Engineer: The target is a DNA-binding protein from Enterobacterales, possibly a single domain of it: MANYGLFVKGKMLGARQRPKVNGQGYYNEIGVGLEIPDGFGGTKSDQVIIRVSQSLVNAGLMNQANSFVGKLVQIPVYVRAWSMEGRDGVTYNLSNDAAITEIKG

The starting binder is a nanobody, numbered sequentially along its chain: QVKLQESGGGLVQPGGSLRLSCASSVPISRFSAMGWYRQAPGKQRELVAGIPDGGLPFYADSVKGRFTISRDDAKNTVFLQMNSLTTEDTAVYYCNAELQRGYNLYKYWGQGTQVTVSS

Computed backbone of the complex, before any changes:
């Protein structure tokens, strides 16, 4: 099936667990490296951290991500936003029907 | 239906402590953020503390170092530990949760719990 929606495209950095702050347990995350224009004809490095649900962890997504380290990938995501009195942010979350796709090119 | 219920308010002497709880009718992992606001008589409601899902907690300057927000996902509850209370902390405290659905950010509020700091 063709994938459509919001995607993060970049270099797979791998999977990690990050301890929750002021809570119990870990967040399951994968990282994707970006190269974005710096405005002077070059690029600067950045990264996107993508949350992985427990059901996707159980399905092997963290191991799959680690098998793609260093490769160009496309990862379907959804965004969750928050906004509290002058502070805001978003999280990127791996879509429930997700597959990590290596991109040749 | 998202419902938030605060508890733990009351009367306390200056220098004392209270712990507020906010129980959610749905898993708190669904919310993109939760937090505590307060409103004193004649003042605007103000942010006290927030805890974004996956992010670092943050605090109003007036409560930094005295208040700690925390969460227990298994109990669907967010807490506010309030230490070293002063009369300036007297207010109704409201639990807040934010839910992202598509392009809409929904905000849910509890009924509030009164905190009174008085000699």
């Amino acid at each position: 099936m063709a994938n459509y929606g919001l995607f993060v495209k970049g270099k797979m950095l791998g999977a990690r667990q990050r301890p929750k702050v002021n809570g119990q347990g870990y967040y399951n995350e994968i990282g994707v490296g970006l190269e974005i224009p710096d405005g002077f004809g070059g690029t600067k490095s950045d990264q996107v951290i993508i949350r992985v649900s427990q059901s996707l962890v159980n399905a092997g997504l963290m191991n799959q991500a680690n098998s793609f380290v260093g490769k160009l990938v496309q990862i379907p995501v959804y965004v969750r936003a928050w906004s509290m009195e002058g502070r805001d942010g978003v999280t990127y979350n791996l879509s429930n029907d997700a597959a990590i796709t290596e991109i040749k090119g | 239906q998202v419902k938030l219920q605060e508890s733990g308010g009351g009367l306390v002497q200056p220098g004392g402590s209270l712990r507020l709880s906010c129980a959610s009718s749905v898993p708190i992992s669904r919310f993109s953020a939760m937090g505590w606001y307060r409103q004193a008589p004649g003042k605007q409601r103000e942010l006290v503390a927030g805890i974004p899902d996956g992010g670092l907690p943050f605090y109003a300057d007036s409560v930094k170092g005295r208040f700690t927000i925390s969460r227990d996902d298994a109990k669907n509850t967010v807490f506010l530990q309030m230490n070293s209370l002063t009369t300036e902390d007297t207010a109704v405290y409201y639990c807040n949760a934010e839910l992202q659905r598509g392009y809409n950010l929904y905000k849910y509020w509890g009924q509030g719990t009164q905190v009174t700091v008085s000699s």

Analyst: Every structure and outcome here is a computed prediction, and none is a laboratory measurement.

Engineer: The first design is F58E+E98D. The binder's Phe58, in CDR2, packs on the target's Trp82, Met84 and Arg87. Glu98, in CDR3, lies against target residues 82 to 84 and hydrogen-bonds to the Ser83 backbone. What happens?

Analyst: Predicted binding is much weaker, so the start remains the parent. Glu58 forms a salt bridge with Arg87 but leaves Trp82, while the shorter Asp98 keeps its hydrogen bond and loses its packing. The new charge pair probably cannot repay the lost nonpolar contact.

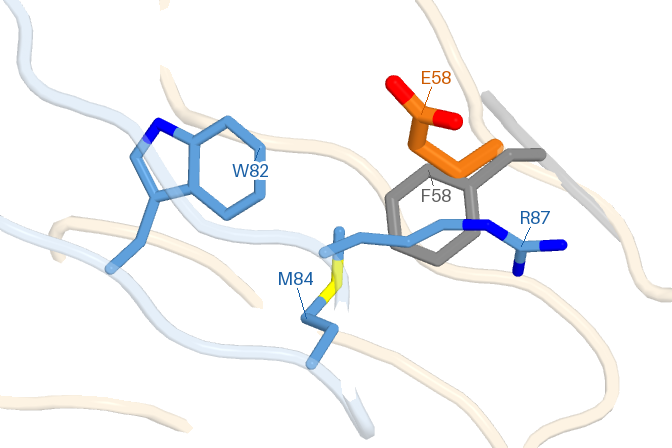
F58E is shown beside Trp82, Met84 and Arg87, with the old side chain gray, the new one orange and target residues blue. Dashes in these pictures mark polar contacts in a single prediction; the discussion ignores those that don't recur across predictions.

Engineer: What about M34V+F58E? The Phe58 replacement is now paired with one at Met34, a CDR1 residue that only grazes the target's Met84.

Analyst: This also gives much weaker predicted binding. Val34 stays marginal, and Glu58 again trades Trp82 for the salt bridge. Suspicion falls on the shared loss of the aromatic ring, though neither design isolates it.

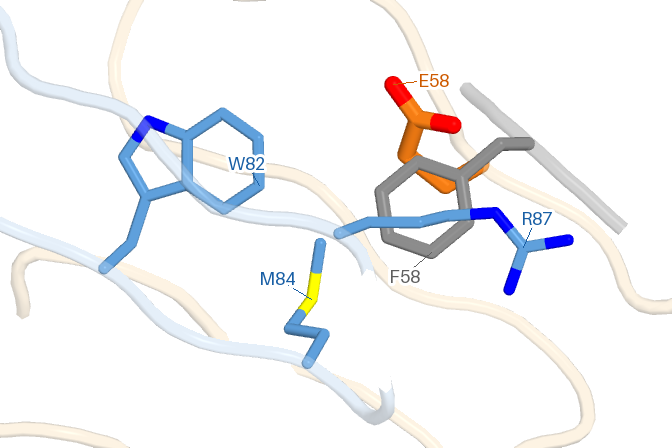
F58E is shown with the target's Trp82, Met84 and Arg87.

Engineer: Next is F31L+Y59A. Phe31 in CDR1 and Tyr59 in CDR2 hydrogen-bond through their backbones to the target's Arg80 and Arg87, respectively.

Analyst: Predicted binding is stronger, and this becomes the parent. The backbone bonds survive, as they need no particular side chain. The binder's Ser32 gains packing on Trp82, and its Pro57 on Asn22. The loops may settle better with smaller residues, but neither replacement can be credited alone.

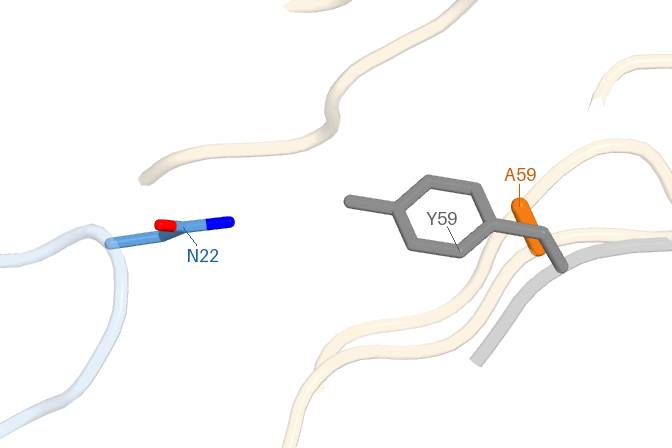
Y59A is shown with the target's Asn22.

Engineer: How does G54D+P57T fare? In CDR2, the Gly54 backbone bonds to the target's Arg18 and Tyr27, and Pro57 rests on Val21 and Asn22.

Analyst: It comes out weaker in predicted binding. Asp54 keeps Arg18 and reaches Thr91 but loses Tyr27, and Thr57 makes no lasting contact. CDR1 also loses backbone bonds to Arg80. Glycine and proline both shape loops, so replacing them may shift the fit.

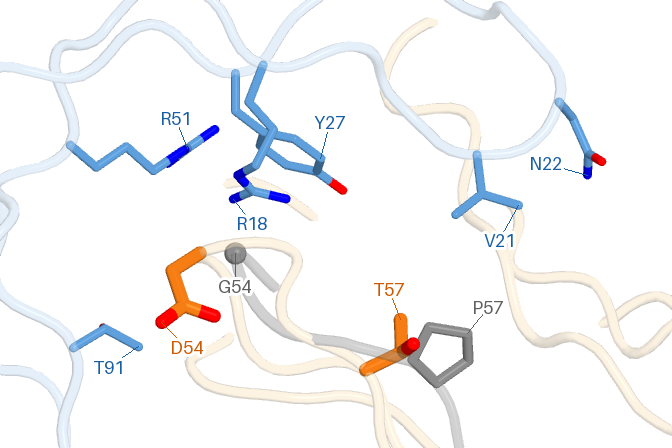
G54D+P57T is shown with the target's Arg18, Val21, Asn22, Tyr27, Arg51 and Thr91.

Engineer: And D53L+A59K? Asp53, in CDR2, forms salt bridges with the target's Arg51 and Arg80, while Ala59 has the backbone bond to Arg87.

Analyst: Predicted binding becomes far weaker. Lys59 preserves the backbone bond, but Leu53 merely packs on Arg51. Leaving those arginines without a countercharge is the likely cost, although a lysine near Arg87 could add to it.

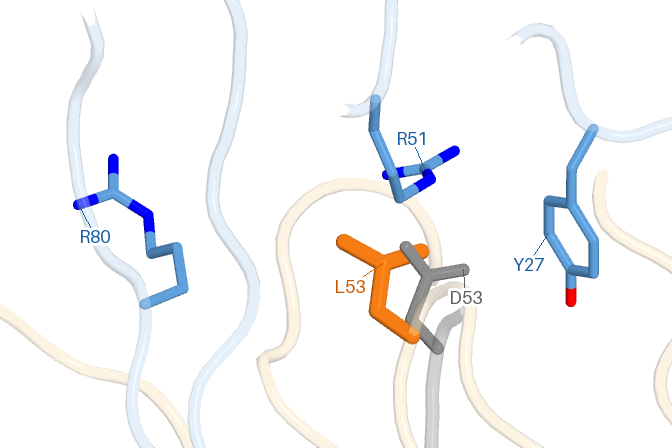
D53L is shown with the target's Tyr27, Arg51 and Arg80.

Engineer: F58Y adds just a hydroxyl to the ring that sits on the target's Trp82, Met84 and Arg87. What does that do?

Analyst: The prediction is weaker binding. Tyr58 holds Met84 and Arg87 but loses Trp82, as glutamate did. This spot seems to prefer a wholly nonpolar ring.

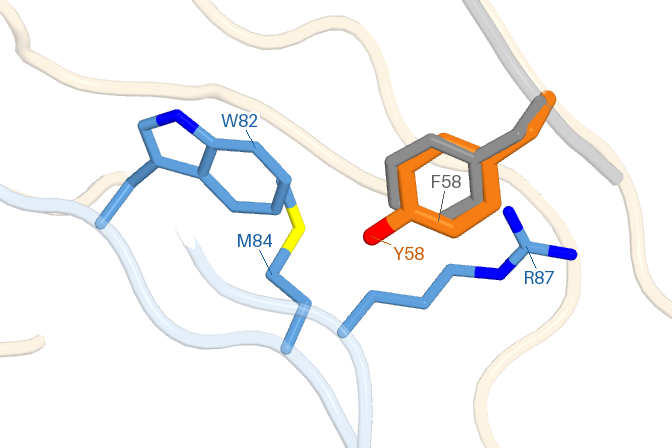
F58Y is shown with the target's Trp82, Met84 and Arg87.

Engineer: Then comes P57F+Q100F. Pro57 touches the target's Val21 and Asn22. Gln100, in CDR3, packs on Arg80 and hydrogen-bonds to the Ala81 backbone.

Analyst: Binding is predicted to be weaker. Phe57 keeps the proline's partners, and Phe100 spreads over Val79, Arg80 and Ala81 but cannot make the hydrogen bond. The binder's Leu56 also slips off Val21. Extra bulk apparently does not compensate, though either replacement could be responsible.

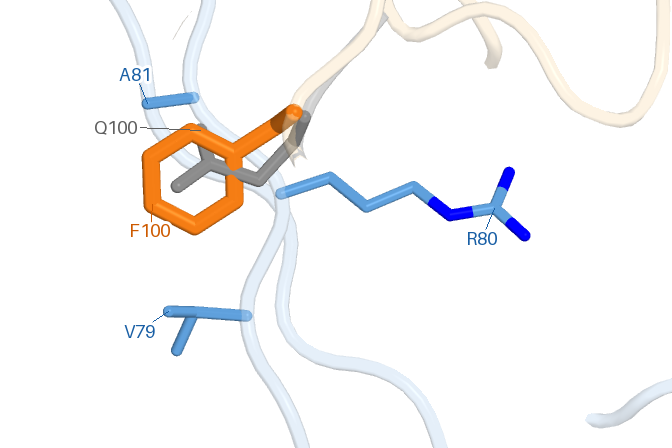
Q100F is shown with the target's Val79, Arg80 and Ala81.

Engineer: What about I51Y? The binder's Ile51, in CDR2, only brushes the target's loop at Val21 and Asn22.

Analyst: Here predicted binding is stronger, making this the new parent. Tyr51 packs on Val21 and hydrogen-bonds to its backbone, and the binder's framework Arg71 gains a hydrogen bond to Tyr27. The longer, hydroxyl-tipped side chain probably bridges a gap that isoleucine left open, outweighing some lost packing along target residues 82 to 84.

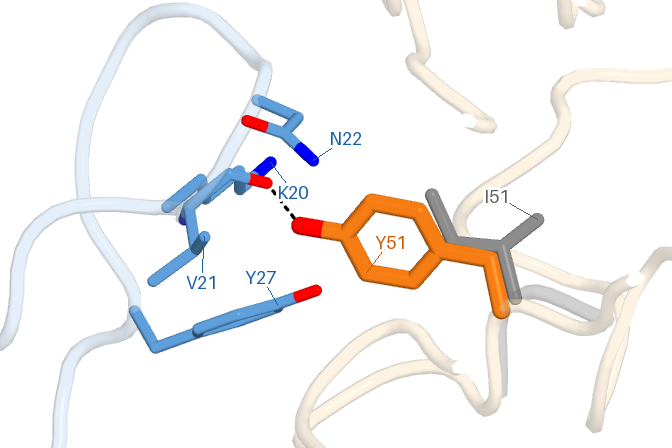
I51Y is shown with the target's Lys20, Val21, Asn22 and Tyr27.

Engineer: Next is G54D+E98Q. Gly54 has its backbone bonds to the target's Arg18 and Tyr27. Glu98 packs on Trp82 and Ser83 and bonds to the Ser83 backbone.

Analyst: Predicted binding is about the same, so the parent stays. Asp54 gives up Tyr27 and touches Trp82, which the binder's Phe58 leaves. Gln98 retains Trp82 and the hydrogen bond, suggesting that position needs no charge. Gains and losses may simply cancel.

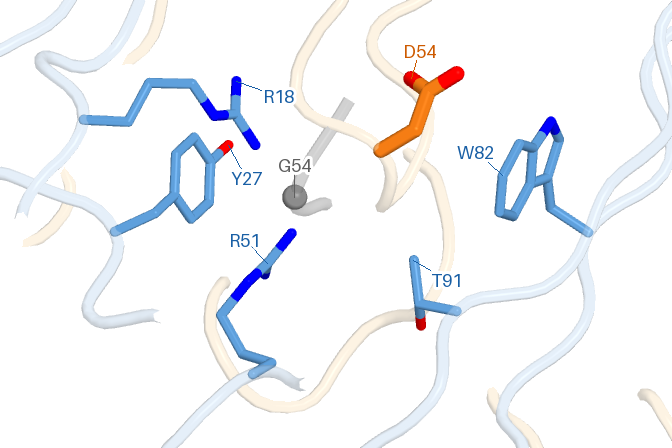
G54D is shown with the target's Arg18, Tyr27, Arg51, Trp82 and Thr91.

Engineer: G50N+G55H replaces two CDR2 glycines. Gly50 is only just in contact with the target's Met84, and Gly55 with Arg18 and Tyr27. How does it do?

Analyst: Far weaker binding is predicted, and there is no reliable pose to read contacts from. One or both glycines may provide room, or a backbone shape, that larger residues cannot.

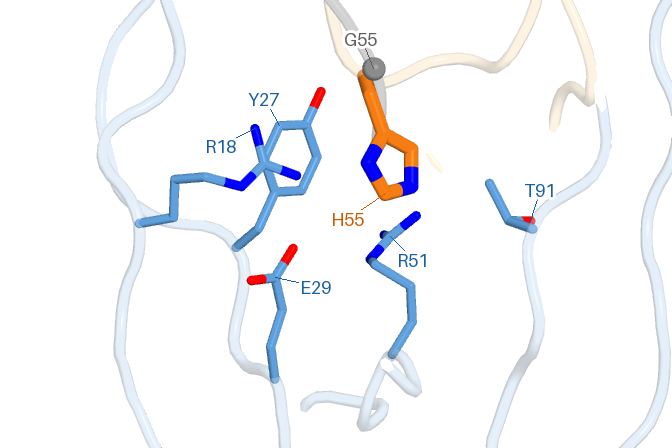
G55H is laid onto the parent's pose, with the target's Arg18, Tyr27, Glu29, Arg51 and Thr91.

Engineer: And Q100R, replacing the glutamine that lies on the target's Arg80 and bonds to the Ala81 backbone?

Analyst: That makes predicted binding weaker. Arg100 bonds to the Val79 backbone instead and no longer packs on Arg80, perhaps because the like charges repel. Phenylalanine also lost the Ala81 bond, which suggests glutamine's amide is well placed.

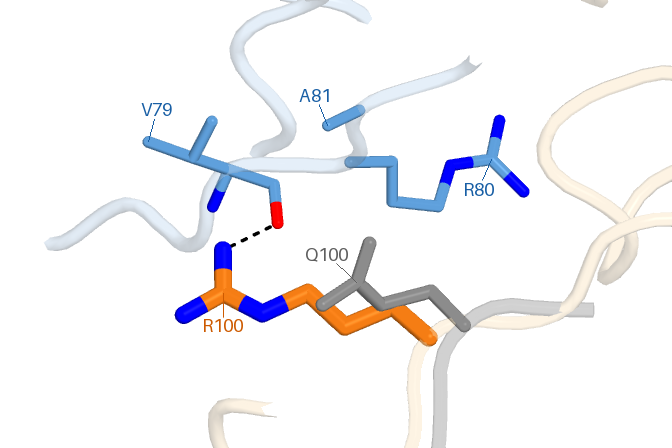
Q100R is shown with the target's Val79, Arg80 and Ala81.

Engineer: What of R30S+D53Q? Arg30, in CDR1, bonds through its backbone to the target's Arg80, and Asp53 pairs with Arg51 and Arg80.

Analyst: Predicted binding is weaker than the parent's. Ser30 hardly reaches Arg80, and Gln53 only skims Tyr27, Arg51 and Thr91. A neutral amide cannot form salt bridges, which is the likelier cause, though the lost backbone bond may contribute.

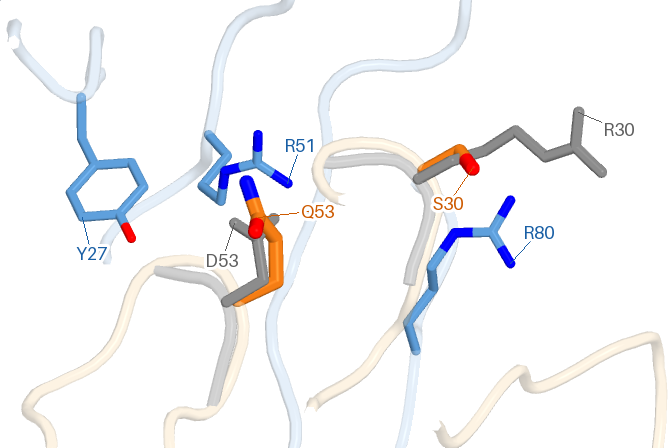
R30S+D53Q is shown with the target's Tyr27, Arg51 and Arg80.

Engineer: Now D53M alone, replacing the aspartate that engages the target's Arg51 and Arg80.

Analyst: On its own, it leaves predicted binding much weaker. Met53 scarcely touches Arg51, and the backbone bonds from the binder's Arg30 to Arg80 and Gly54 to Arg18 disappear too. The aspartate seems to anchor the surrounding contacts as well as balancing charge.

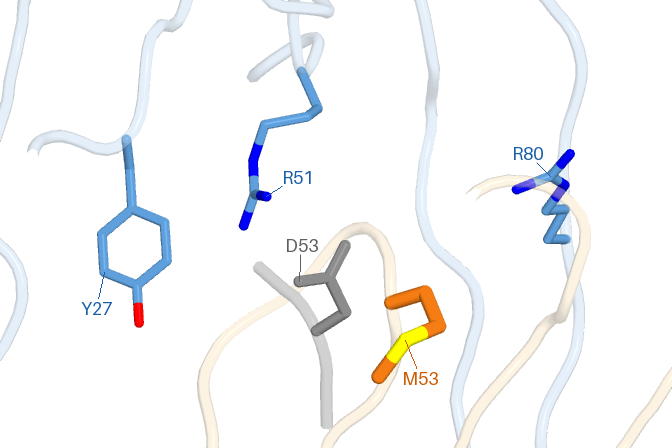
D53M is shown with the target's Tyr27, Arg51 and Arg80.

Engineer: How about D53G+A59V? It changes that same salt-bridging aspartate, along with the alanine whose backbone bonds to the target's Arg87.

Analyst: The design is predicted to bind far more weakly, and its placement is too uncertain to assign contacts. Losing the carboxylate is a plausible explanation, but the effect of Val59 cannot be separated out.

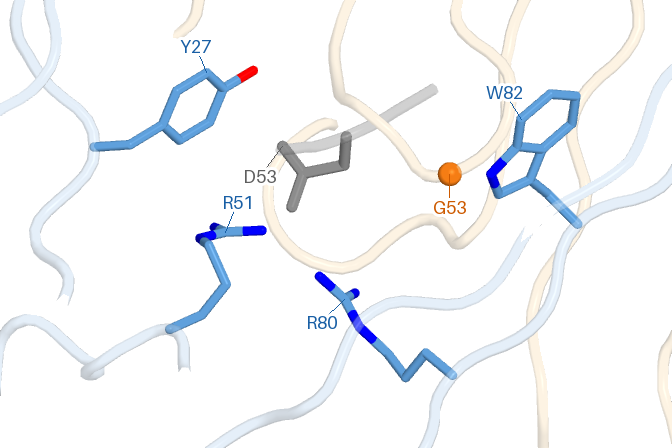
D53G is laid onto the parent's pose, with the target's Tyr27, Arg51, Arg80 and Trp82.

Engineer: Next is L105Y. Leu105, in CDR3, packs against the target's Ala81 and Trp82.

Analyst: Predicted binding is essentially unchanged, and the parent is kept. Tyr105 stays on Trp82 and exchanges the Ala81 contact for a hydrogen bond to the Ser83 backbone, apparently an even trade.

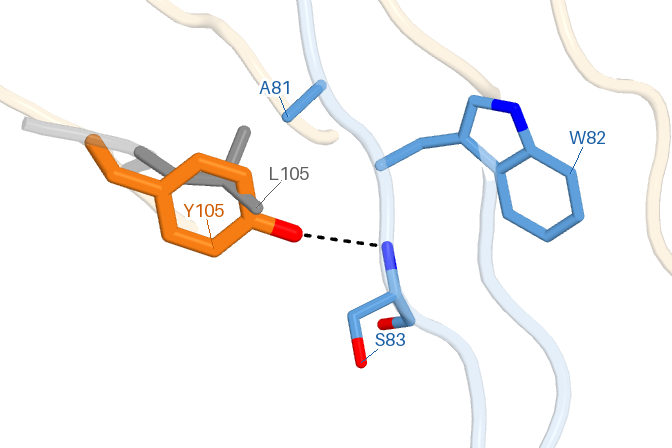
L105Y is shown with the target's Ala81, Trp82 and Ser83.

Engineer: D53N+E98Q turns two acids into amides. Asp53 pairs with the target's Arg51 and Arg80, and Glu98 meets Trp82 and Ser83. What follows?

Analyst: Weaker predicted binding. Asn53 has aspartate's shape but only brushes Tyr27, Arg80 and Thr91. Gln98 keeps the Ser83 bond and packs on Met84 instead. Since E98Q was tolerated alongside G54D, the missing charge at position 53 is the likelier cause.

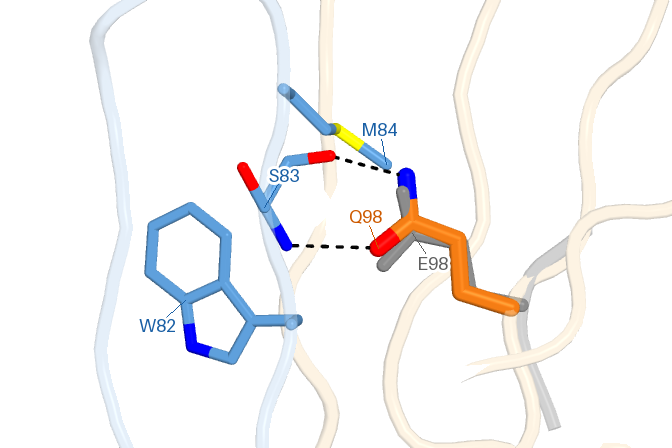
E98Q is shown with the target's Trp82, Ser83 and Met84.

Engineer: And E98D by itself, shortening the side chain that packs on the target's Trp82 and Ser83 and bonds to the Ser83 backbone?

Analyst: There is no clear change in predicted binding, so it is not carried forward. Asp98 still reaches Trp82 and makes the hydrogen bond. That points further toward F58E as the problem in the first design, although the parent differed then.

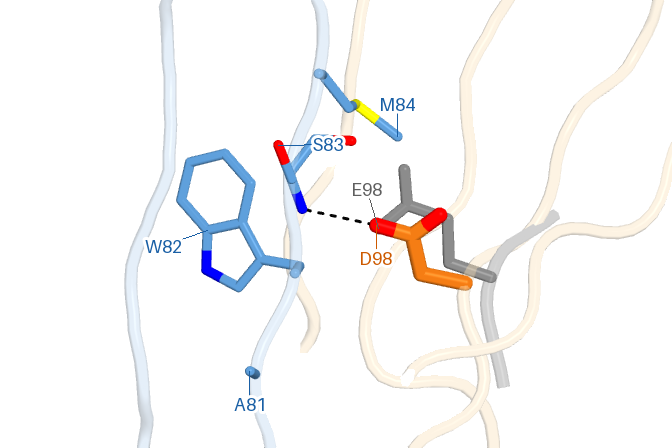
E98D is shown with the target's Ala81, Trp82, Ser83 and Met84.

Engineer: R30D reverses the charge of the CDR1 residue whose backbone bonds to the target's Arg80. What is the effect?

Analyst: Predicted binding holds about level, and the parent stays. Asp30 makes the same backbone bond and no salt bridge. An acid near an arginine probably helps only if it is positioned to pair with it.

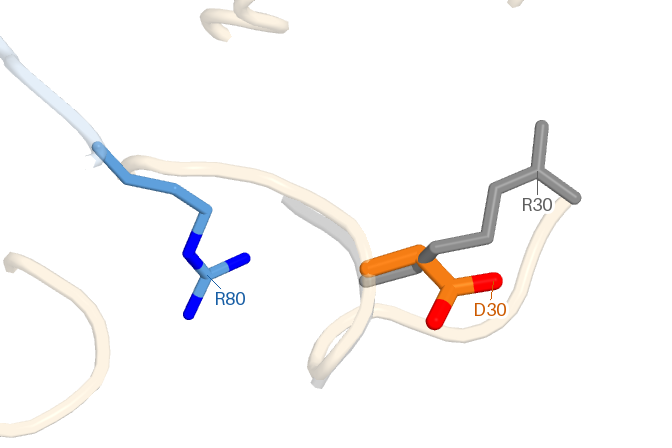
R30D is shown with the target's Arg80.

Engineer: What about R30K, which keeps the positive charge at that backbone contact with Arg80?

Analyst: Again, predicted binding matches the parent's. Lys30 preserves the bond, so the main chain appears to do the work here, whichever charge the side chain carries.

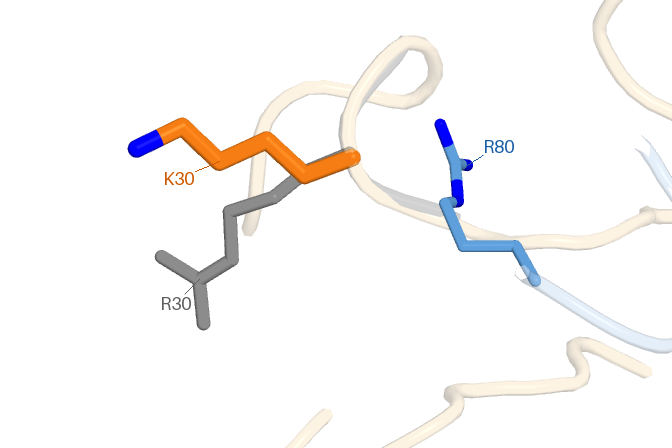
R30K is shown with the target's Arg80.

Engineer: Which design is best overall?

Analyst: The one carrying F31L+I51Y+Y59A. Its predicted binding is much stronger than the start's, and its interface is modelled with confidence. Its sequence is: QVKLQESGGGLVQPGGSLRLSCASSVPISRLSAMGWYRQAPGKQRELVAGYPDGGLPFAADSVKGRFTISRDDAKNTVFLQMNSLTTEDTAVYYCNAELQRGYNLYKYWGQGTQVTVSS

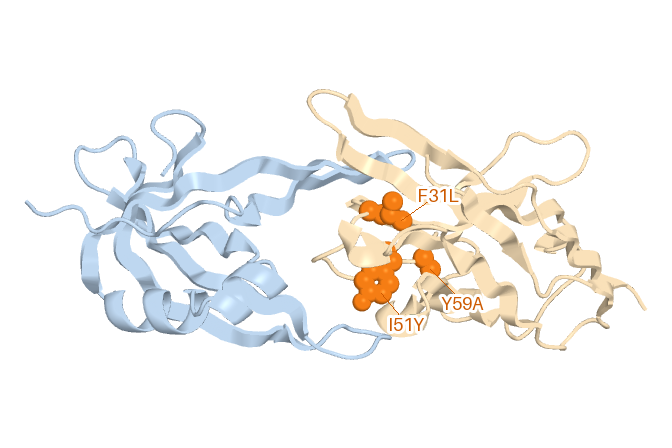
The final complex shows the target in pale blue, the binder in pale orange and the side chains that differ from the start as orange spheres.

Engineer: So what does this target want from a binder?

Analyst: The predictions favor an acid at binder position 53, where aspartate pairs with the target's Arg51 and Arg80. Every design that removes it is predicted to bind more weakly. They also favor phenylalanine at 58 against Trp82, Met84 and Arg87, tyrosine at 51 to reach Val21, and glutamine at 100 to bond with the Ala81 backbone.

Leucine at 31 and alanine at 59 are favored as a pair. Position 30 accepts either charge, 98 takes a polar side chain that bonds to the Ser83 backbone, and 105 takes leucine or tyrosine on Trp82.

The predictions argue against a neutral residue at 53, a polar group at 58 and arginine at 100. On less direct evidence, they also discourage replacing Pro57 or enlarging Gly50 and Gly55 together.